# Fitting a minibinder to limonene-1,2-epoxide hydrolase

How do you grip a surface that is partly oily and partly polar? This site on limonene-1,2-epoxide hydrolase mixes tryptophan, leucine and methionine side chains with charged groups and exposed backbone. Covering hydrocarbon is generally favorable, but polar groups stripped of water need new hydrogen-bond partners.

Target sequence: MTPVPVESESANEELARRFLAAMGRLDVPALSDLLAEDATWWLAGDLPVSGFYDGKPAVIGDFLWSAAALFELGSLGFELHHLVSAADTVVAEYVGTGRGMISGTPYRNTYCTVFGCRDSKISSVREYLDTAHVGEVLYQPGNA

Starting minibinder, 86 residues: SEEIEQVERLIELMERLIEVLEEGDEGDEEEIEEIKEEAEELKNEMPSSDSFIVPYFATVIVNNNDPEALKRALKQLKKALKELKQ

Predicted complex (target, then binder):
């Protein structure tokens, strides 16, 4: 019995790598192509942007812009540190850096994101990070 | 082009929003709401564009009431317009 081929897991890891790269570039056509039509996004915590987004239109049309607008344009970057996969799941640990739009100050956060993969697409995203840091840097004015 | 015209409109909206927020007189919340509603309409009227410029900056307008943040965003938006015209 071969429940999950090695090539399938490598393909899922590549899918996650491509998705993170597209997120860092804000490459909407690439993100749309990588997401399943029924993809879901969940962001942990009690931030204004936290919660559940059901379907690609909500993920791109609501979540993406709400999250992207928290950062000065072009400032957000991701550095992938660790990637673990099993079956249809990929877990990525990475650092996000940028500059808060409201605060004008540096942002640096550690992320752990769980990707669900189906039919060579991302079917679910569960995003974990330091929400206290998000609140302080992305939702509060700076002393500028 | 249609994108250029929409970016020019966003610049006008952002400039007006900064002005209203900095004046602070009686808190013209109705005008602020109208500006943000127009920005939201612009975001939703560009479904065929592959550009992120309009939806990104429209969202900045809708989500921000800090004039200093908006001034930084405005500088970036004007730069984007210059690049679109090149």
């Amino acid at each position: 019995m071969t429940p999950v081929p090695v090539e399938s897991e490598s393909a899922n890891e590549e899918l996650a790598r491509r998705f993170l790269a597209a997120m860092g570039r804000l490459d909407v056509p690439a993100l749309s192509d990588l997401l399943a039509e029924d993809a879901t996004w969940w962001l942990a915590g009690d931030l204004p942007v936290s919660g559940f987004y059901d379907g690609k239109p909500a993920v791109i049309g609501d979540f993406l812009w709400s999250a992207a607008a928290l950062f000065e344009l072009g400032s957000l970057g991701f550095e992938l540190h660790h990637l673990v996969s099993a079956a249809d799941t990929v877990v990525a640990e990475y650092v996000g850096t940028g500059r808060g739009m409201i605060s004008g100050t540096p942002y640096r956060n550690t992320y752990c994101t769980v990707f669900g993969c189906r039919d060579s697409k991302i079917s679910s995203v569960r995003e974990y990070l330091d929400t206290a840091h998000v609140g302080e840097v992305l939702y509060q004015p700076g002393n500028a | 082009s249609e994108e250029i015209e929409q970016v020019e409109r966003l610049i006008e909206l952002m400039e007006r929003l900064i002005e209203v927020l900095e004046e602070g007189d009686e808190g013209d919340e109705e005008e602020i709401e109208e500006i943000k509603e127009e920005a939201e309409e612009l975001k939703n009227e560009m479904p065929s564009s592959d550009s992120f410029i309009v939806p990104y900056f429209a969202t900045v307008i809708v989500n921000n009431n800090d004039p200093e943040a908006l001034k930084r965003a405005l500088k970036q938006l004007k730069k984007a317009l210059k690049e679109l015209k090149q």

Every structure and binding outcome here is computed, with nothing measured in a lab. Each candidate mutates the baseline, the best design so far. Residues belong to the binder unless marked as the target's.

## Helices 3 and 4

Problem: F57 touches target L73, A69 target I102, and A73 target M101, while N64 grazes the latter two. If F57W, N64D, A69G and A73Y were made, would binding suffer?

Solution: Yes, predicted binding suffers badly. No reliable pose emerges, so contacts cannot tell us which mutation is responsible.

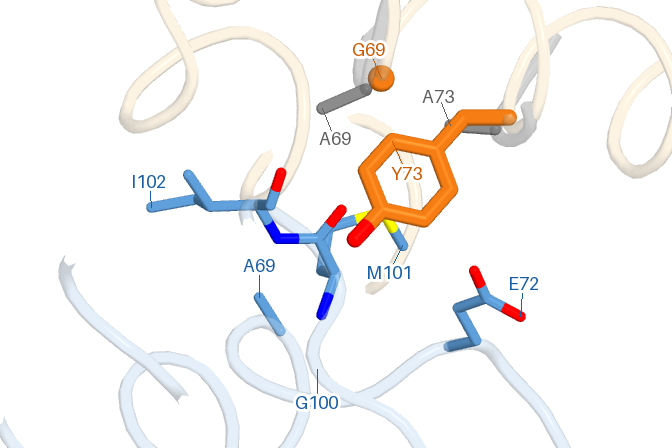
A73Y and A69G overlaid on the earlier pose near target M101 and I102, with old side chains gray, new ones orange and target residues blue. The close-ups each come from a single predicted structure, whose polar contacts are dashed; the text goes by what most predictions agree on, which may be fewer bonds.

Problem: F52 rests against target L26, W65 and L73. Y56 touches target W65, A68, A69, L73 and M101, and hydrogen-bonds to the target backbone at F71 and L73. Does the F52L, Y56H candidate hold on as well?

Solution: No, it is predicted to hold less well. Both positions lose target W65, and H56 keeps only the target F71 hydrogen bond. The smaller side chains may lack reach.

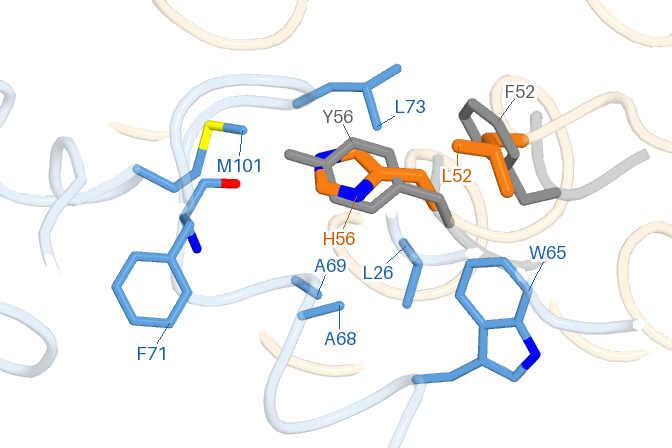
Y56H and F52L beside target L26, W65, F71 and L73.

Problem: V60 touches target A69, and binder A69 touches target I102. R72 forms a salt bridge with target E72 and bonds to the target backbone at M101 and I102, as Q76 does at target L73. What happens with V60D, A69M, R72K and Q76F?

Solution: Modelled binding gets much weaker, with no dependable pose. Burying a charge or disrupting hydrogen bonds could contribute.

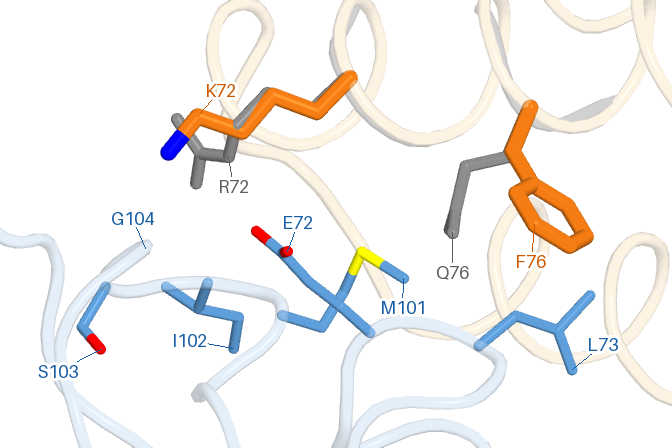
R72K and Q76F overlaid on the earlier pose near target E72, L73, M101 and I102.

Problem: R72 pairs with target E72, and A73 sits against target M101. Would R72N with A73E hurt binding?

Solution: Yes, severely, in the prediction. The placement is uncertain, but asparagine lacks arginine's reach and charge, and glutamate may suit a methionine neighbor poorly.

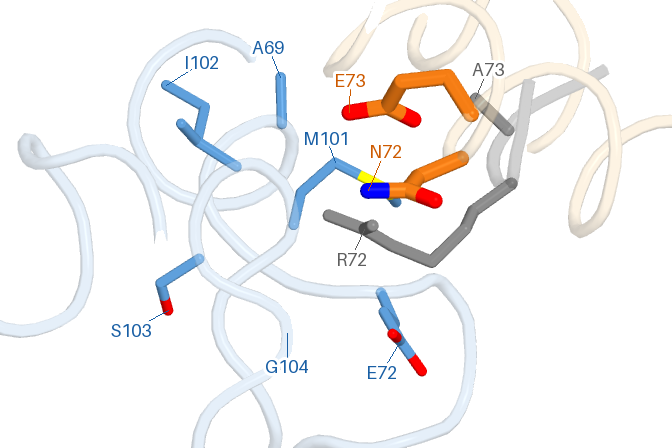
R72N and A73E near target E72, M101 and I102.

Problem: F57 meets target L73, and A73 meets target M101. Does the grip survive F57I with A73T?

Solution: No, the computed grip is far weaker. I57 makes no lasting contact, T73 only brushes target M101, and K43 and Y56 stop packing against target W65, suggesting a wider shift.

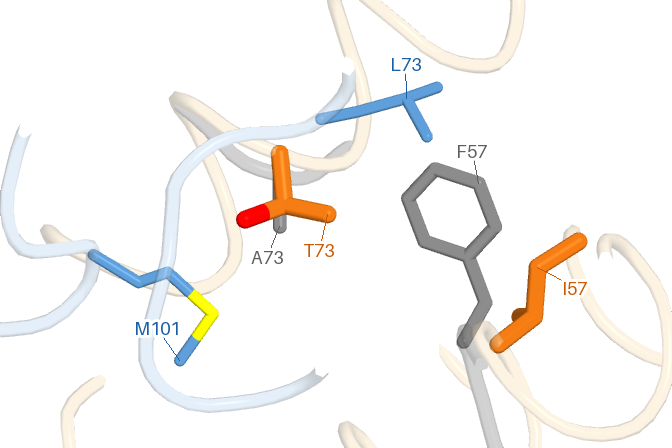
A73T and F57I with target L73 and M101.

Problem: F52 and Y56 share target W65 and L73, loop residue D66 grazes target I102 and P141, and A69 touches target I102. What follows from F52L, Y56N, D66T and A69V?

Solution: Predicted binding drops sharply. N56 retains only packing against target L73, and R72 loses its salt bridge. Losing tyrosine's ring and hydrogen bonds plausibly contributes.

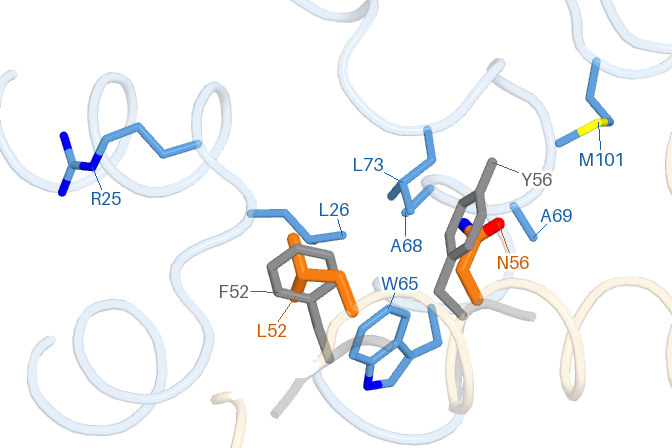
Y56N and F52L near target L26, W65, L73 and M101.

Problem: Y56 combines broad packing with bonds to the target backbone. Would binding suffer from Y56K alone?

Solution: Yes, the predicted loss is large, and no convincing pose remains. Flexible, charged lysine probably cannot replace a flat ring tipped with a hydroxyl. The starting design remains the baseline.

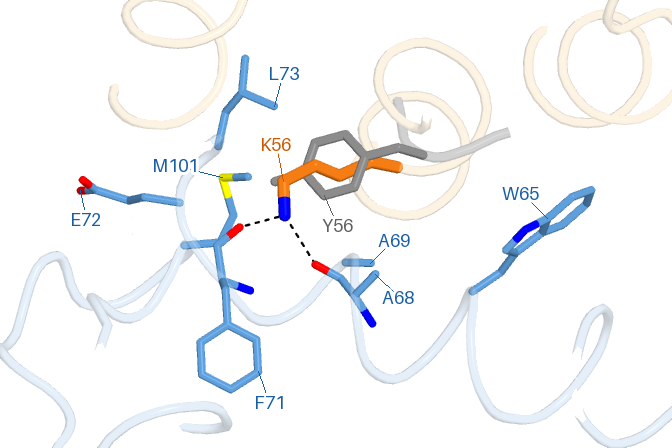
Y56K among target W65, A68, F71 and L73.

## Along helix 3 and its neighbors

Problem: N63, on helix 3, has no lasting target contact. Does N63Q hold on as well?

Solution: Yes, and the model expects even better. Q63 hydrogen-bonds to the backbone of target S66, probably because an extra methylene brings its amide within reach. N63Q joins the baseline.

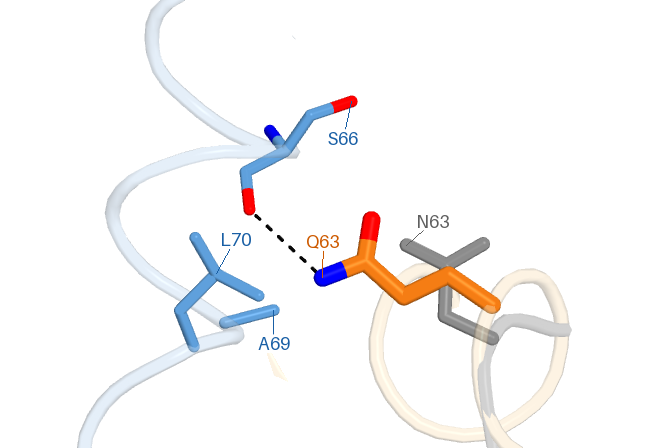
N63Q beside target S66, A69 and L70.

Problem: D50, in the loop before helix 3, has no regular target partner. What happens if we choose D50P?

Solution: Predicted binding is roughly unchanged. Proline finds no partner either, and the baseline stays.

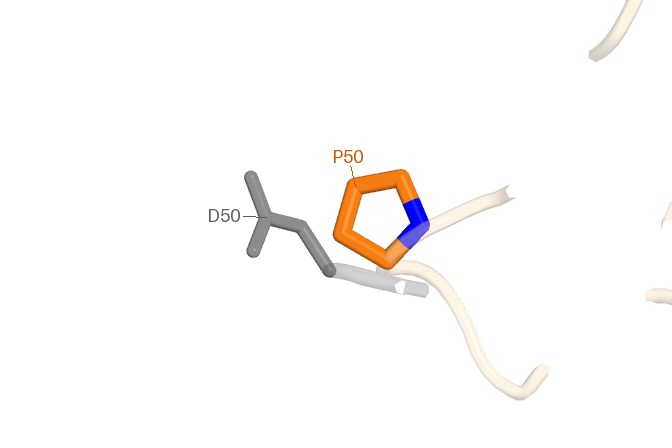
D50P, with no target residue close enough to draw.

Problem: P55 leans on target W65. Would P55E hurt binding?

Solution: No, modelled binding holds steady. E55 still meets target W65, perhaps through its methylenes, although K43 and V60 lose contacts. The mutation is not kept.

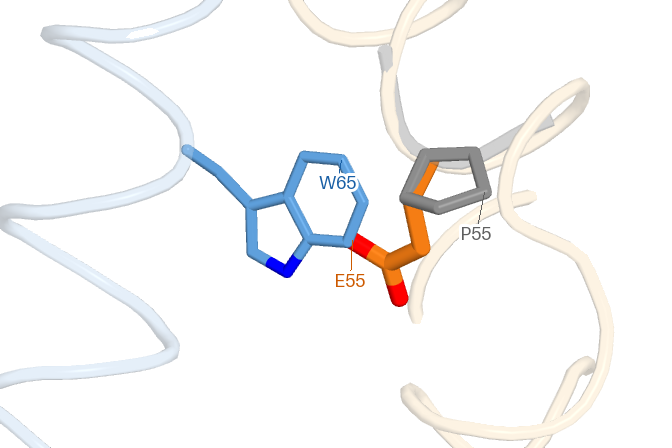
P55E beside target W65.

Problem: F52 covers target L26, W65 and L73; T59 touches target W65 and A69; V60 meets target A69; I61 has no steady partner. Does a candidate with F52D, T59N, V60I and I61V hold on as well?

Solution: No, its predicted hold is weaker. N59 hydrogen-bonds to target S66 and binder I60 reaches target M101, but D52 keeps only target W65, while K43 and F57 disengage. The losses may outweigh the gains.

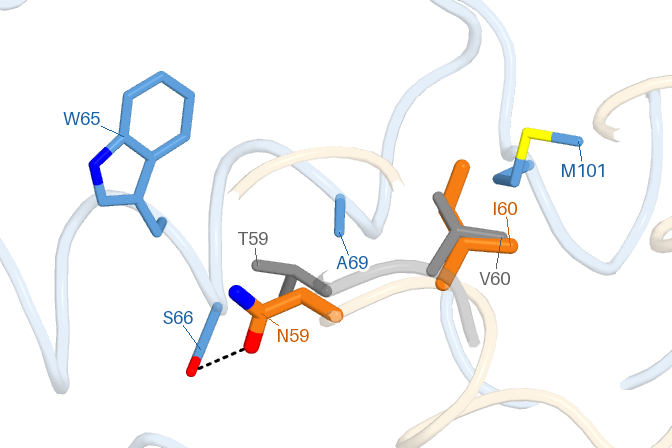
T59N and V60I with target W65, S66, A69 and M101.

Problem: F52 and T59 share target W65, Q76 touches target L73, and V20, on helix 1, has no steady partner. What happens with V20I, F52D, T59N and Q76M?

Solution: Little changes in predicted binding, so the baseline stands. N59 again bonds to target S66, M76 meets target L73, and S48, V60 and Q63 gain packing. These contacts may offset what D52 loses.

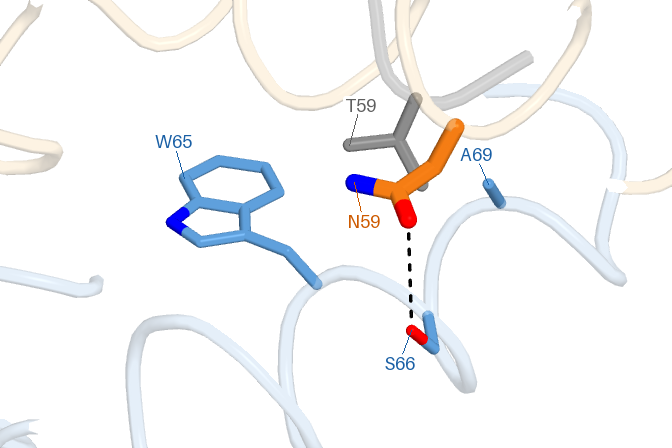
T59N with target W65, S66 and A69.

## The loops and adjoining helices

Problem: F52, early in helix 3, touches target L26, W65 and L73, while D66 skims target I102. Would F52P with D66Y harm binding?

Solution: No, predicted binding actually improves, and both enter the baseline. P52 retains target L26 and W65, while Y66 lies against target I102 and P141. Proline may suit the helix's start and tyrosine the nonpolar patch, but their contributions cannot be separated.

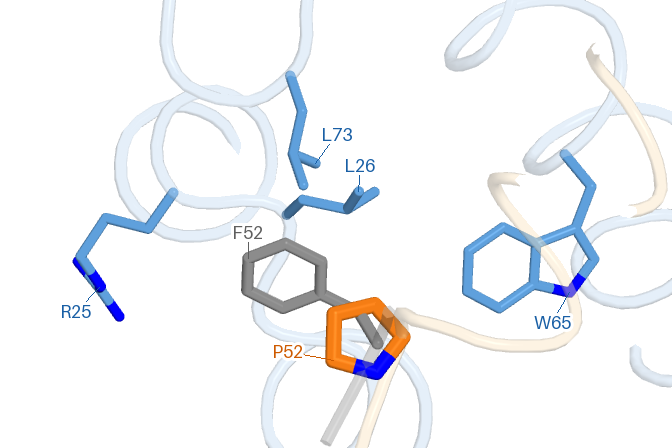
F52P near target L26, W65 and L73.

Problem: E40, on helix 2, lacks a steady partner, and D50 now brushes target P29. Does the E40K, D50P candidate hold on as well?

Solution: Yes, about as well in the model. Neither position gains contact, Q76 loses its bond to target L73, and neither mutation is kept.

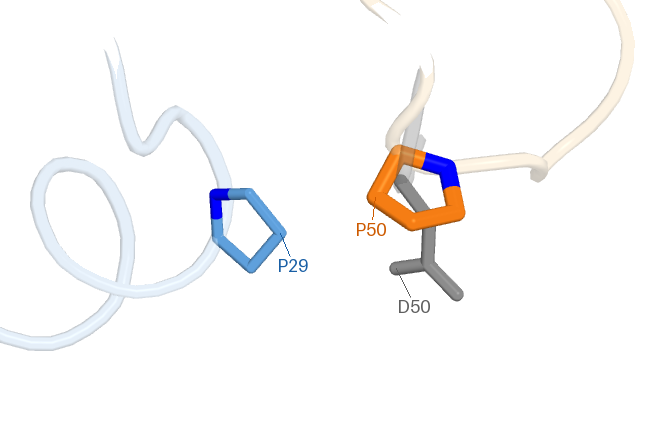
D50P beside target P29.

Problem: P55 touches target W65, and A69, on helix 4, touches target I102. What happens with P55E and A69L?

Solution: Computed binding gets far weaker, with no trustworthy pose. Since P55E alone is tolerated on an earlier baseline, suspicion falls on A69L, perhaps a poor fit in an alanine-sized space.

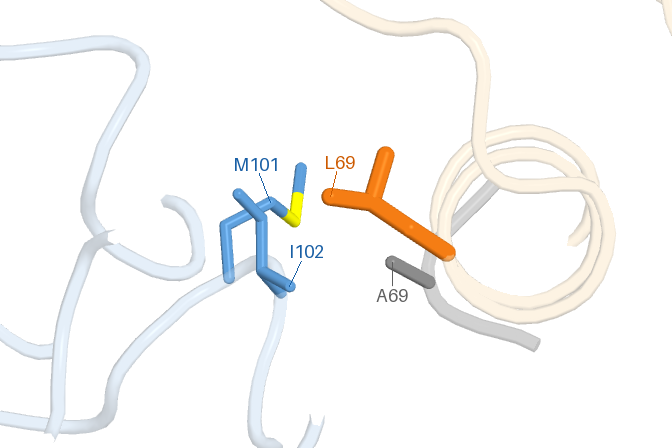
A69L near target M101 and I102.

Problem: D50 grazes target P29, and V60 rests on target A69. Would binding suffer from D50E and V60T?

Solution: No, it is expected to hold steady. E50 settles against target P29 while T60 nearly loses target A69, possibly an even trade. The baseline is unchanged.

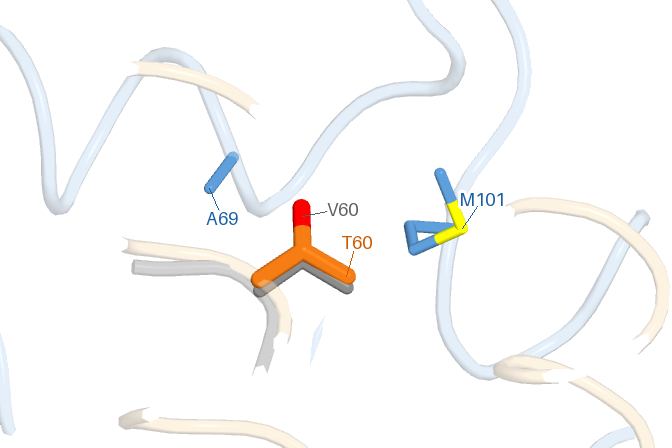
V60T with target A69 and M101.

Problem: L42 on helix 2 and loop residue S48 lack steady partners, D50 grazes target P29, and N64 skims target M101 and I102. Does a candidate with L42I, S48F, D50P and N64T hold on as well?

Solution: Yes, and better, by prediction, so all four are kept. F48 nestles among target V28, K56, P57 and I60, P50 meets target P29, and T64 meets target M101. The backbone of P47 bonds to target W65, although R72's salt bridge disappears. Added nonpolar packing is a plausible cause, but no single mutation can take the credit.

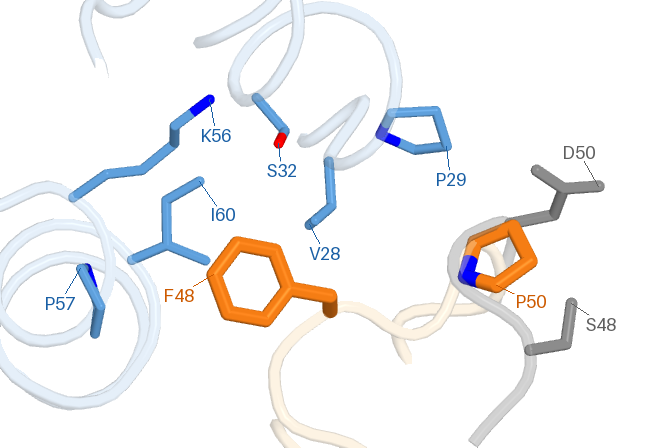
S48F and D50P near target V28, P29, K56, P57 and I60, with the old binder overlaid on the new pose.

## The whole interface

The best design carries L42I, S48F, D50P, F52P, N63Q, N64T and D66Y. It has a confidently modelled interface and is predicted to bind far better than the start.

Final sequence: SEEIEQVERLIELMERLIEVLEEGDEGDEEEIEEIKEEAEEIKNEMPFSPSPIVPYFATVIVQTNYPEALKRALKQLKKALKELKQ

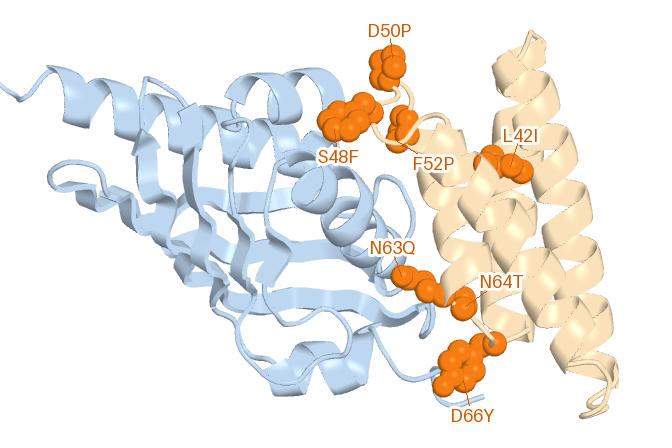
The final complex, with the target pale blue, the binder pale orange and mutated side chains as orange spheres.

The predictions favor tyrosine at binder position 56, packing against target W65 and L73 while bonding to exposed backbone. Every candidate replacing it fares worse. They also favor keeping alanine at 69 and 73, F57 against target L73, and R72 bonded to the backbone of target M101 and I102, though that evidence comes from combined mutations.

Around this center, the model prefers glutamine at 63, long enough to reach target S66. The favored combinations also put aromatic rings at 48 and 66 over outlying nonpolar patches, with proline at 52 and threonine at 64. Positions 50 and 55 accept either proline or glutamate. The changes to avoid, on these predictions, are a smaller or charged residue at 56 and resizing the alanines of helix 4 that lie near target M101 and I102.